Biochemist: The target is a THUMP domain-containing protein from the Asgard group: MNFNEIVSQPGNFLLVGCDSSKEQDAMSEFWHVLIKYCRITPVEVFQLPIRGLFLVVITEEPITTLKKVDETIKTKVFQFKYCRRATAIEQIVKSDPEEIIQALVPKMELIPESDTWRISLNKRHTTIARNELINTIASHPKAPKGKVSLQHPKWYLVVEIIGEWCGVGVYNENPVFTFAEQ

The starting binder is a nanobody, numbered sequentially along its chain: QVQLQESGGGLVQAGGSLRLSCAASGHTSSLNTMGWFRQAPGKEREFVGAIDLRYGDTSYADSVKDRFTISRDNAKNTVYLEMNNLKPEDTAVYYCAASKRFYISRSSLSNADYWGQGTQVTVSS

Predicted complex (target, then binder):
């Protein structure tokens, strides 16, 4: 199954950041950690057309998966040489504001009014204006009704723009894991 | 340029075992993945299995899972296919493939950069 076929279906994804020009090595080491230490067999791994990024397709829940990866690194059972961070992604859509918002709506409209939230937006190789997209999401009739908290949100709306594609997710914990060198 | 040479094919009785080798020569330091395909008469070439040369992780086609094992030499220039509990339907020409890209998933090694000439495996009943 090629990239377009896989990302056009519901699935679980990990967006992994690594050292530039080391993507093939990073893909090998991330795959090894998943197989050997997490007992998770990925469906597929794709190098993205942006340096230092690749996509992992899994069947397991992304946050639970990244917690296992993080534990492996924290306890020094394995140390990444090239992988630097990973972000949990629930869905990939075209990098179009309406498609991004429609992907967020099913979960973000269920966020309790008493809970805080934020948008976690990163963009690469796009002309989409960051502040315009954030404002469009935040002003949408089905946006979360609670207060925005940039430092201690309960909920994270993930928007990861990668050229013509965008990874999205709605999570009640920080979906970004950083793998510090020791 | 990388050259791949398969060896170890032959005739074996059903239930038997056989070990294939694929020796890589040339600019092998650029290789990330090696693997095996097979083609039976009148059928399309099919994926058998692959190994990641950096960490030794393997993947297999469902039809050979638990019967075939891919391993590599410590020098990392030779990979092996150990075939156990062989069946007549395993009869095919087995081809070694290698790629500069990480293609350990089922879907991708068919576009490998380098291919061997193949070695015949015949399983008799």
């Amino acid at each position: 199954m090629n990239f377009n076929e896989i990302v056009s279906q519901p699935g679980n994804f990990l967006l992994v950041g690594c050292d530039s020009s080391k993507e093939q090595d990073a893909m090998s080491e991330f795959w090894h950690v998943l197989i050997k230490y997490c007992r998770i067999t990925p469906v597929e791994v794709f190098q993205l057309p942006i340096r230092g990024l690749f996509l992992v397709v899994i069947t397991e829940e992304p946050i639970t998966t990244l917690k296992k990866v993080d534990e492996t690194i924290k306890t020094k059972v394995f140390q990444f040489k090239y992988c630097r961070r990973a972000t949990a992604i629930e869905q990939i859509v075209k990098s179009d504001p309406e498609e991004i918002i429609q992907a967020l709506v099913p979960k973000m409209e269920l966020i309790p009014e008493s809970d805080t939230w934020r948008i976690s937006l990163n963009k690469r190789h796009t002309t989409i204006a960051r502040n315009e997209l954030i404002n469009t999401i935040a002003s949408h009739p089905k946006a979360p009704k609670g207060k925005v908290s940039l430092q201690h949100p309960k909920w994270y709306l993930v928007v990861e723009i990668i050229g013509e594609w965008c990874g999205v997710g709605v999570y009640n914990e920080n979906p970004v894991f950083t793998f510090a060198e020791q | 340029q990388v050259q791949l040479q398969e060896s170890g094919g032959g005739l074996v009785q059903a239930g038997g075992s056989l070990r294939l080798s694929c020796a890589a020569s040339g600019h092998t330091s650029s290789l990330n993945t090696m693997g095996w395909f097979r083609q039976a008469p009148g059928k399309e070439r099919e994926f058998v299995g692959a190994i990641d040369l950096r960490y030794g992780d393997t993947s297999y086609a469902d039809s050979v899972k638990d019967r075939f094992t891919i391993s590599r030499d410590n020098a990392k220039n030779t990979v092996y296919l150990e075939m156990n509990n062989l069946k007549p339907e395993d009869t095919a020409v087995y081809y070694c493939a290698a790629s500069k890209r990480f293609y350990i998933s089922r879907s991708s090694l068919s576009n490998a950069d380098y291919w061997g000439q193949g070695t015949q495996v015949t399983v008799s009943s």

How does it sit?

Structural biologist: Its CDR loops cover a target helix bearing Q24, S28, W31 and H32, and CDR3 reaches the strand carrying E44. All structures and outcomes here are model predictions, which experiments might contradict.

Biochemist: Take the binder mutations D52F/D57F/S105P. What do the original residues touch?

Structural biologist: In CDR2, D52 hydrogen-bonds to the target's S28, and D57 to H32 while contacting W31. In CDR3, S105 bonds to E44. The variant ranks far worse, with no reliable pose, perhaps because none of the new side chains can keep those bonds.

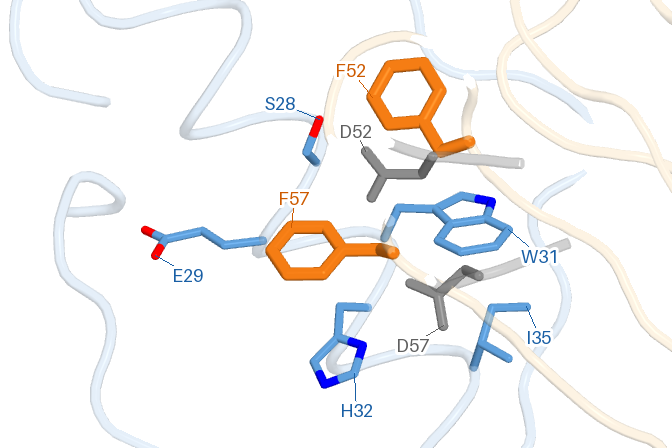
D57F and D52F near target S28, W31 and H32, with old side chains gray, new ones orange and target residues blue. Only one of the repeated predictions is pictured each time, with dashes for its possible hydrogen bonds; some don't hold up in repeat predictions, and the text doesn't count them.

Biochemist: What about F102D/S105G/S108T?

Structural biologist: In CDR3, F102 lies against the target's M27, S28 and W31, its backbone bonded to Q24. S105 bonds to E44, which S108 grazes. Binding is predicted to weaken sharply, and placement becomes uncertain. Aspartate probably suits that hydrophobic patch poorly.

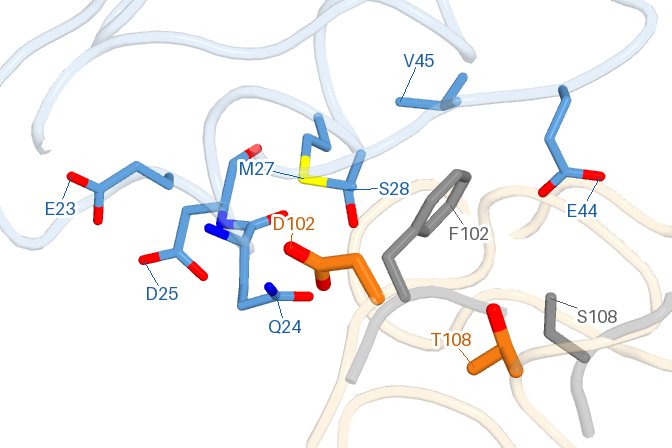
F102D and S108T overlaid on the earlier pose, near target M27, S28 and E44.

Biochemist: And Y55K/S105Y/S107D?

Structural biologist: Y55 in CDR2 rests against the target's S28, E29, H32 and F78, S105 bonds to E44, and S107 brushes M1. This is far inferior by the score, without a dependable pose. Losing Y55's broad ring may contribute.

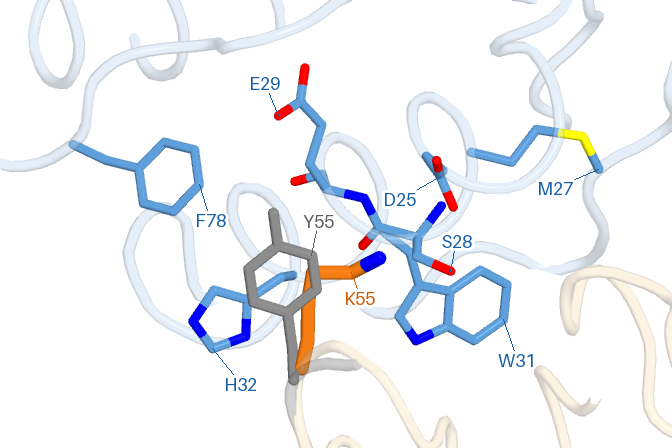
Y55K overlaid on the earlier pose, near target E29, H32 and F78.

Biochemist: How does D52Y/Y55H/F102S fare?

Structural biologist: It alters the S28 hydrogen-bond partner and both rings lying along the target helix. It ranks far worse and cannot be placed confidently, plausibly because smaller residues at 55 and 102 cover less surface.

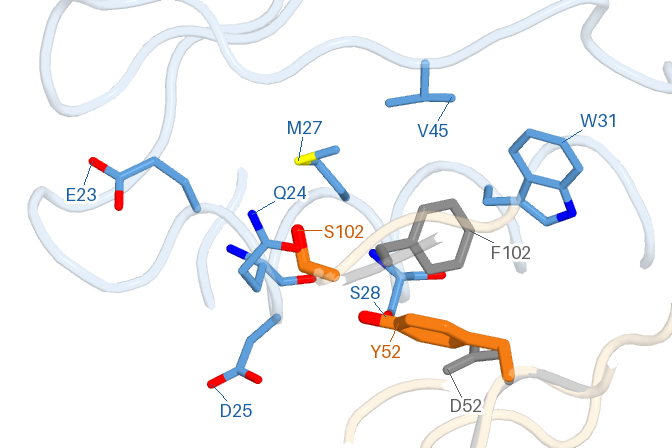
F102S and D52Y overlaid on the earlier pose, near target M27, S28 and W31.

Biochemist: What happens with N32R/Y55W/I104P?

Structural biologist: N32 in CDR1 hydrogen-bonds to the target's S28, Y55 spans S28 to F78, and I104 in CDR3 touches W31. The variant ranks better and becomes the running best. R32 contacts Q24 and forms a salt bridge with D25, while the binder's R54 loses its own. W55 adds a bond to S28, and P104 reaches V45 as well as W31. Any of these could help.

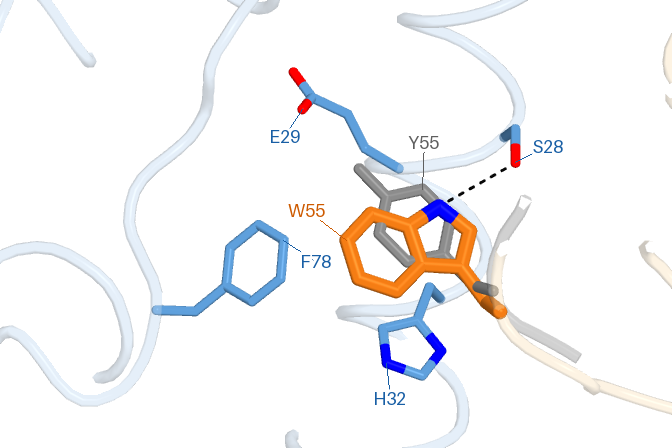
Y55W beside target S28, E29, H32 and F78.

Biochemist: From there, S105T/S107R/S108Q?

Structural biologist: These serines bond to the target's E44, bond to M1's backbone and graze E44, respectively. The combination is predicted to strengthen binding and is carried forward. T105 keeps the E44 bond and adds packing, Q108 bonds to V45's backbone, and the binder's R101 gains a bond to Q47. R107 only skims E44 and F46, so I suspect the firmer hold on the strand comes from its neighbors.

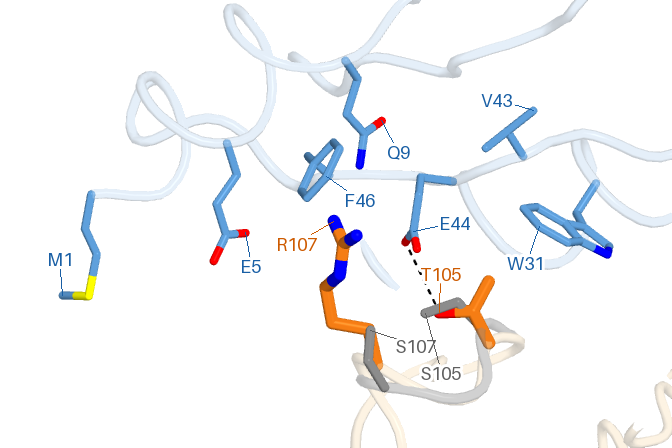
S107R and S105T near target M1, E44 and F46.

Biochemist: What of R32Y/D57F/R101F?

Structural biologist: R32 pairs with the target's D25, D57 bonds to H32, and R101 in CDR3 touches Q24 and bonds to Q47. The set is predicted to be very harmful. Y32 hydrogen-bonds to D25, F57 moves to W31 and I35, and F101 keeps only Q24. The added rings apparently cannot replace the lost polar interactions, even with R54 bridging to D25 again.

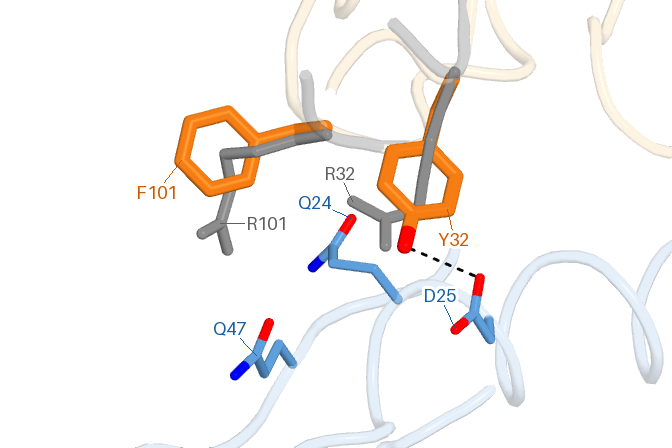
R32Y and R101F near target Q24, D25 and Q47.

Biochemist: And D57W/F102E/R107T?

Structural biologist: D57 holds the target's H32, F102 now spans M27, S28, W31 and V45, and R107 skims the strand. The variant ranks far worse, with no trustworthy pose. Burying glutamate in F102's place could be costly, as could losing the H32 bond.

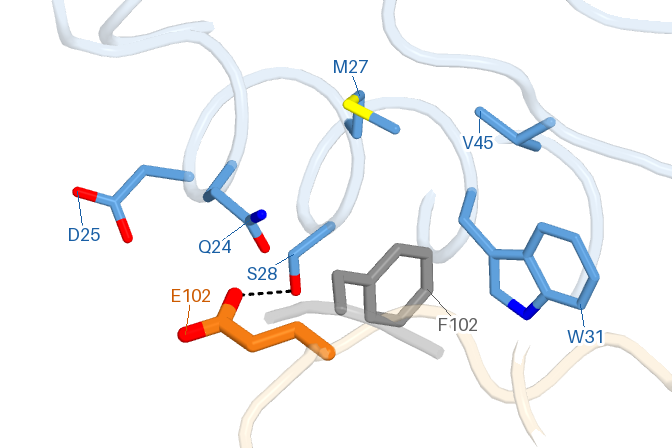
F102E overlaid on the earlier pose, near target M27, W31 and V45.

Biochemist: How about W55Y/R106A/L109M?

Structural biologist: W55 covers the target's S28, E29, H32 and F78, bonding to S28; the two CDR3 residues make no lasting contact. The change is predicted to be harmless but no improvement, so the running best stays. Y55 covers the same residues without that bond, suggesting either ring serves.

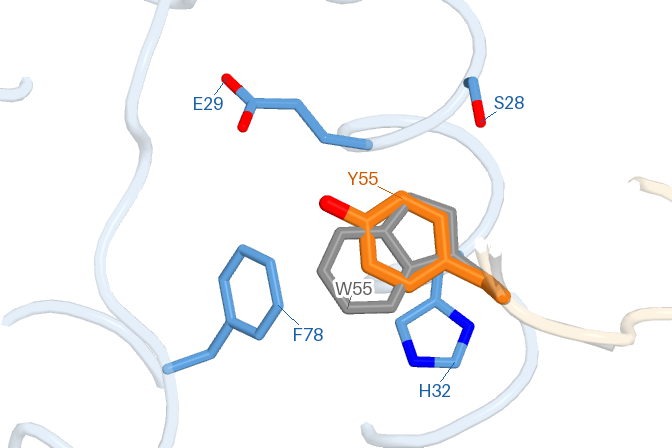
W55Y beside target S28, E29, H32 and F78.

Biochemist: What does D57W/F102Y/R107Y do?

Structural biologist: It changes the H32 partner, the ring against M27 and W31, and the light contact with the target strand. It is far inferior by the score and has no settled pose. F102Y adds only a hydroxyl, but may be crowded there; D57W could equally be responsible.

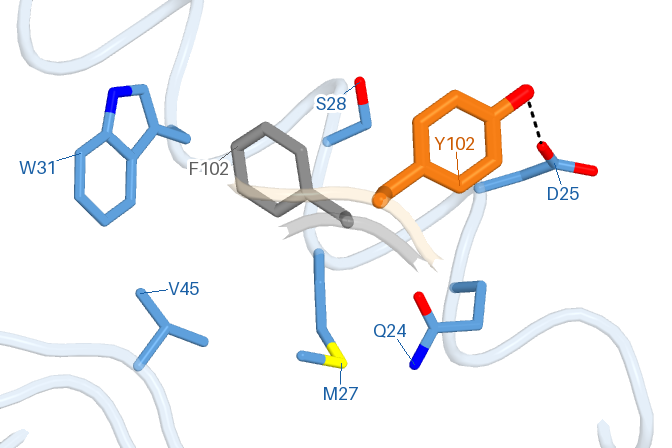
F102Y overlaid on the earlier pose, near target M27, W31 and V45.

Biochemist: And W55Y/Y103S/R107L?

Structural biologist: W55 lies along the target helix, Y103 in CDR3 has no persistent contact, and R107 brushes E44 and F46. This ranks better and becomes the running best. L107 nestles against M1, E44 and F46, and T105 gains W31, though R101 loses Q47. Y55 keeps the packing and S103 stays uninvolved. Leucine's hydrophobic fit is the likeliest explanation, but it is not isolated.

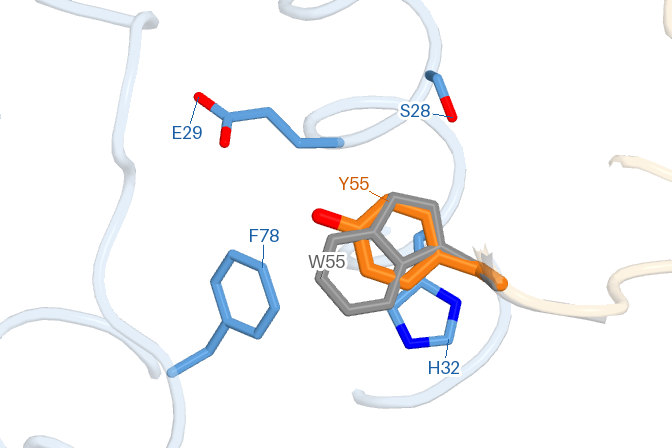
W55Y with target S28, E29, H32 and F78.

Biochemist: What about Y55S/L107G/Q108R?

Structural biologist: Y55 covers the target helix and F78, L107 meets M1, E44 and F46, and Q108 bonds to V45's backbone. Predicted binding weakens greatly. S55 and G107 make only glancing contacts. R108 gains a salt bridge with E44 and touches F46, seemingly too little to offset the lost packing.

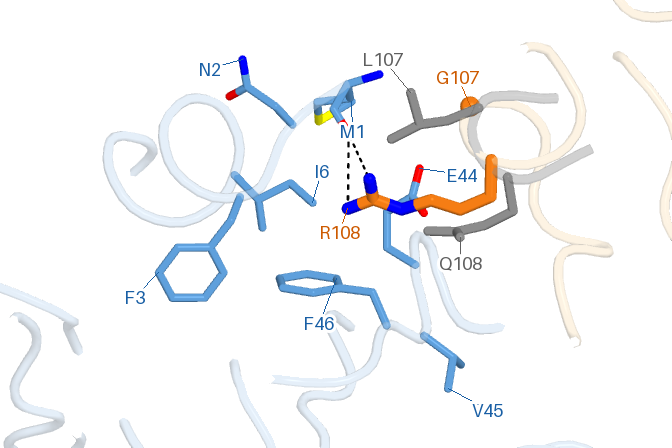
Q108R and L107G near target M1, E44, V45 and F46.

Biochemist: How does S99A/P104Q/L107S compare?

Structural biologist: S99 in CDR3 has no stable contact, P104 touches the target's W31 and V45, and L107 sits by M1 and F46. The variant ranks far worse. A99 stays uninvolved, Q104 keeps only W31, and S107 trades leucine's packing for a bond to E44. Nonpolar contact seems to matter more here.

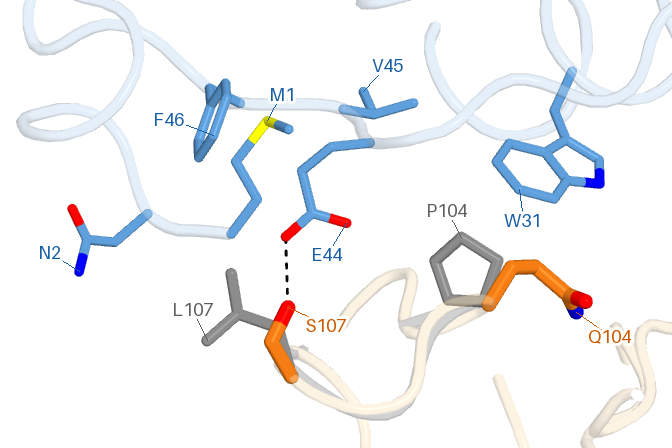
L107S and P104Q near target W31, E44, V45 and F46.

Biochemist: And R54Y/Y55I/Q108R?

Structural biologist: R54 in CDR2 grazes the target's D25, S28, K81 and Y82, Y55 lies against H32 and F78, and Q108 holds V45's backbone. These mutations are predicted to be strongly harmful, leaving the pose unresolved. Branched isoleucine may substitute poorly for a flat ring.

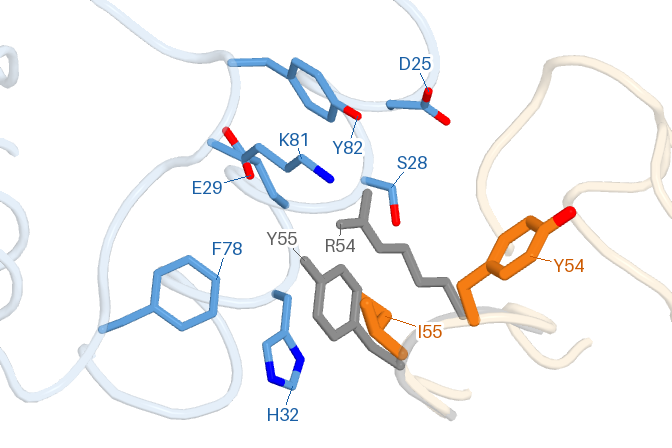
Y55I and R54Y overlaid on the earlier pose, near target D25, H32, F78 and Y82.

Biochemist: What happens with D57Y/F102L/L107F?

Structural biologist: D57 bonds to the target's H32, F102 covers M27 and W31, and L107 meets M1 and F46. The variant is far inferior by the score, with no convincing pose. Hydrophobicity alone may not suffice without the right shape, though no contacts identify the cause.

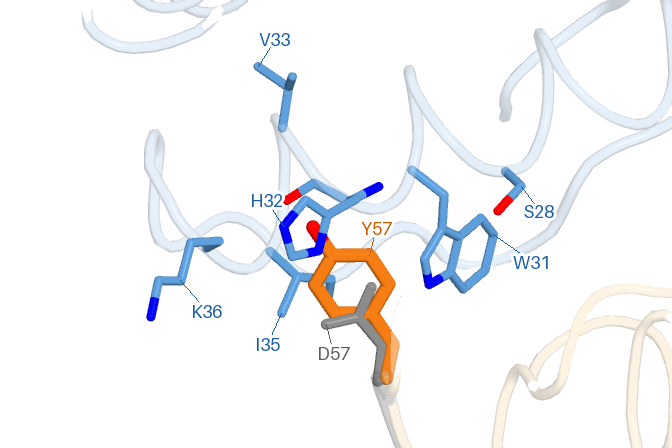
D57Y overlaid on the earlier pose, near target W31, H32 and I35.

Biochemist: Which design is best overall?

Structural biologist: The one carrying N32R/Y103S/I104P/S105T/S107L/S108Q, which ranks far better than the start and has a confidently predicted interface: QVQLQESGGGLVQAGGSLRLSCAASGHTSSLRTMGWFRQAPGKEREFVGAIDLRYGDTSYADSVKDRFTISRDNAKNTVYLEMNNLKPEDTAVYYCAASKRFSPTRLQLSNADYWGQGTQVTVSS

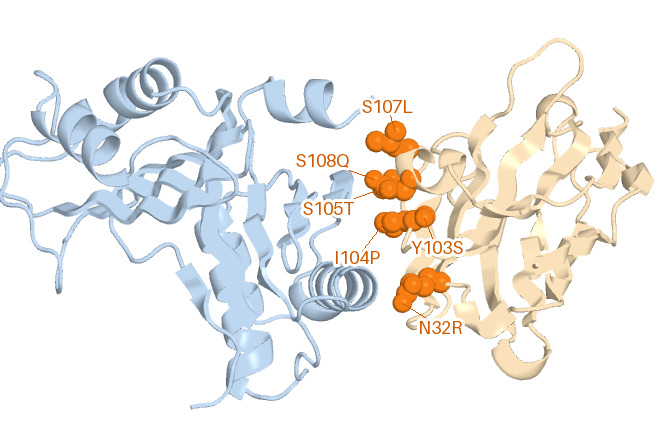
The final complex, target pale blue and binder pale orange, with side chains differing from the start as orange spheres.

Biochemist: What does this target want from a binder?

Structural biologist: Along the target helix, the predictions favor the binder's F102 against M27 and W31, tyrosine or tryptophan at 55 against H32 and F78, and arginines at 32 and 101 by D25 and Q24. Small hydrogen-bonding aspartates at 52 and 57 suit S28 and H32. Toward the strand, they favor P104 by W31 and V45, T105 bonded to E44, L107 against M1 and F46, and Q108 reaching V45's backbone.

They disfavor aromatics at 52 or 57, replacing F102, and small or nonaromatic residues at 55, and argue against shrinking L107. Since mutations always come in groups, each individual preference remains an inference.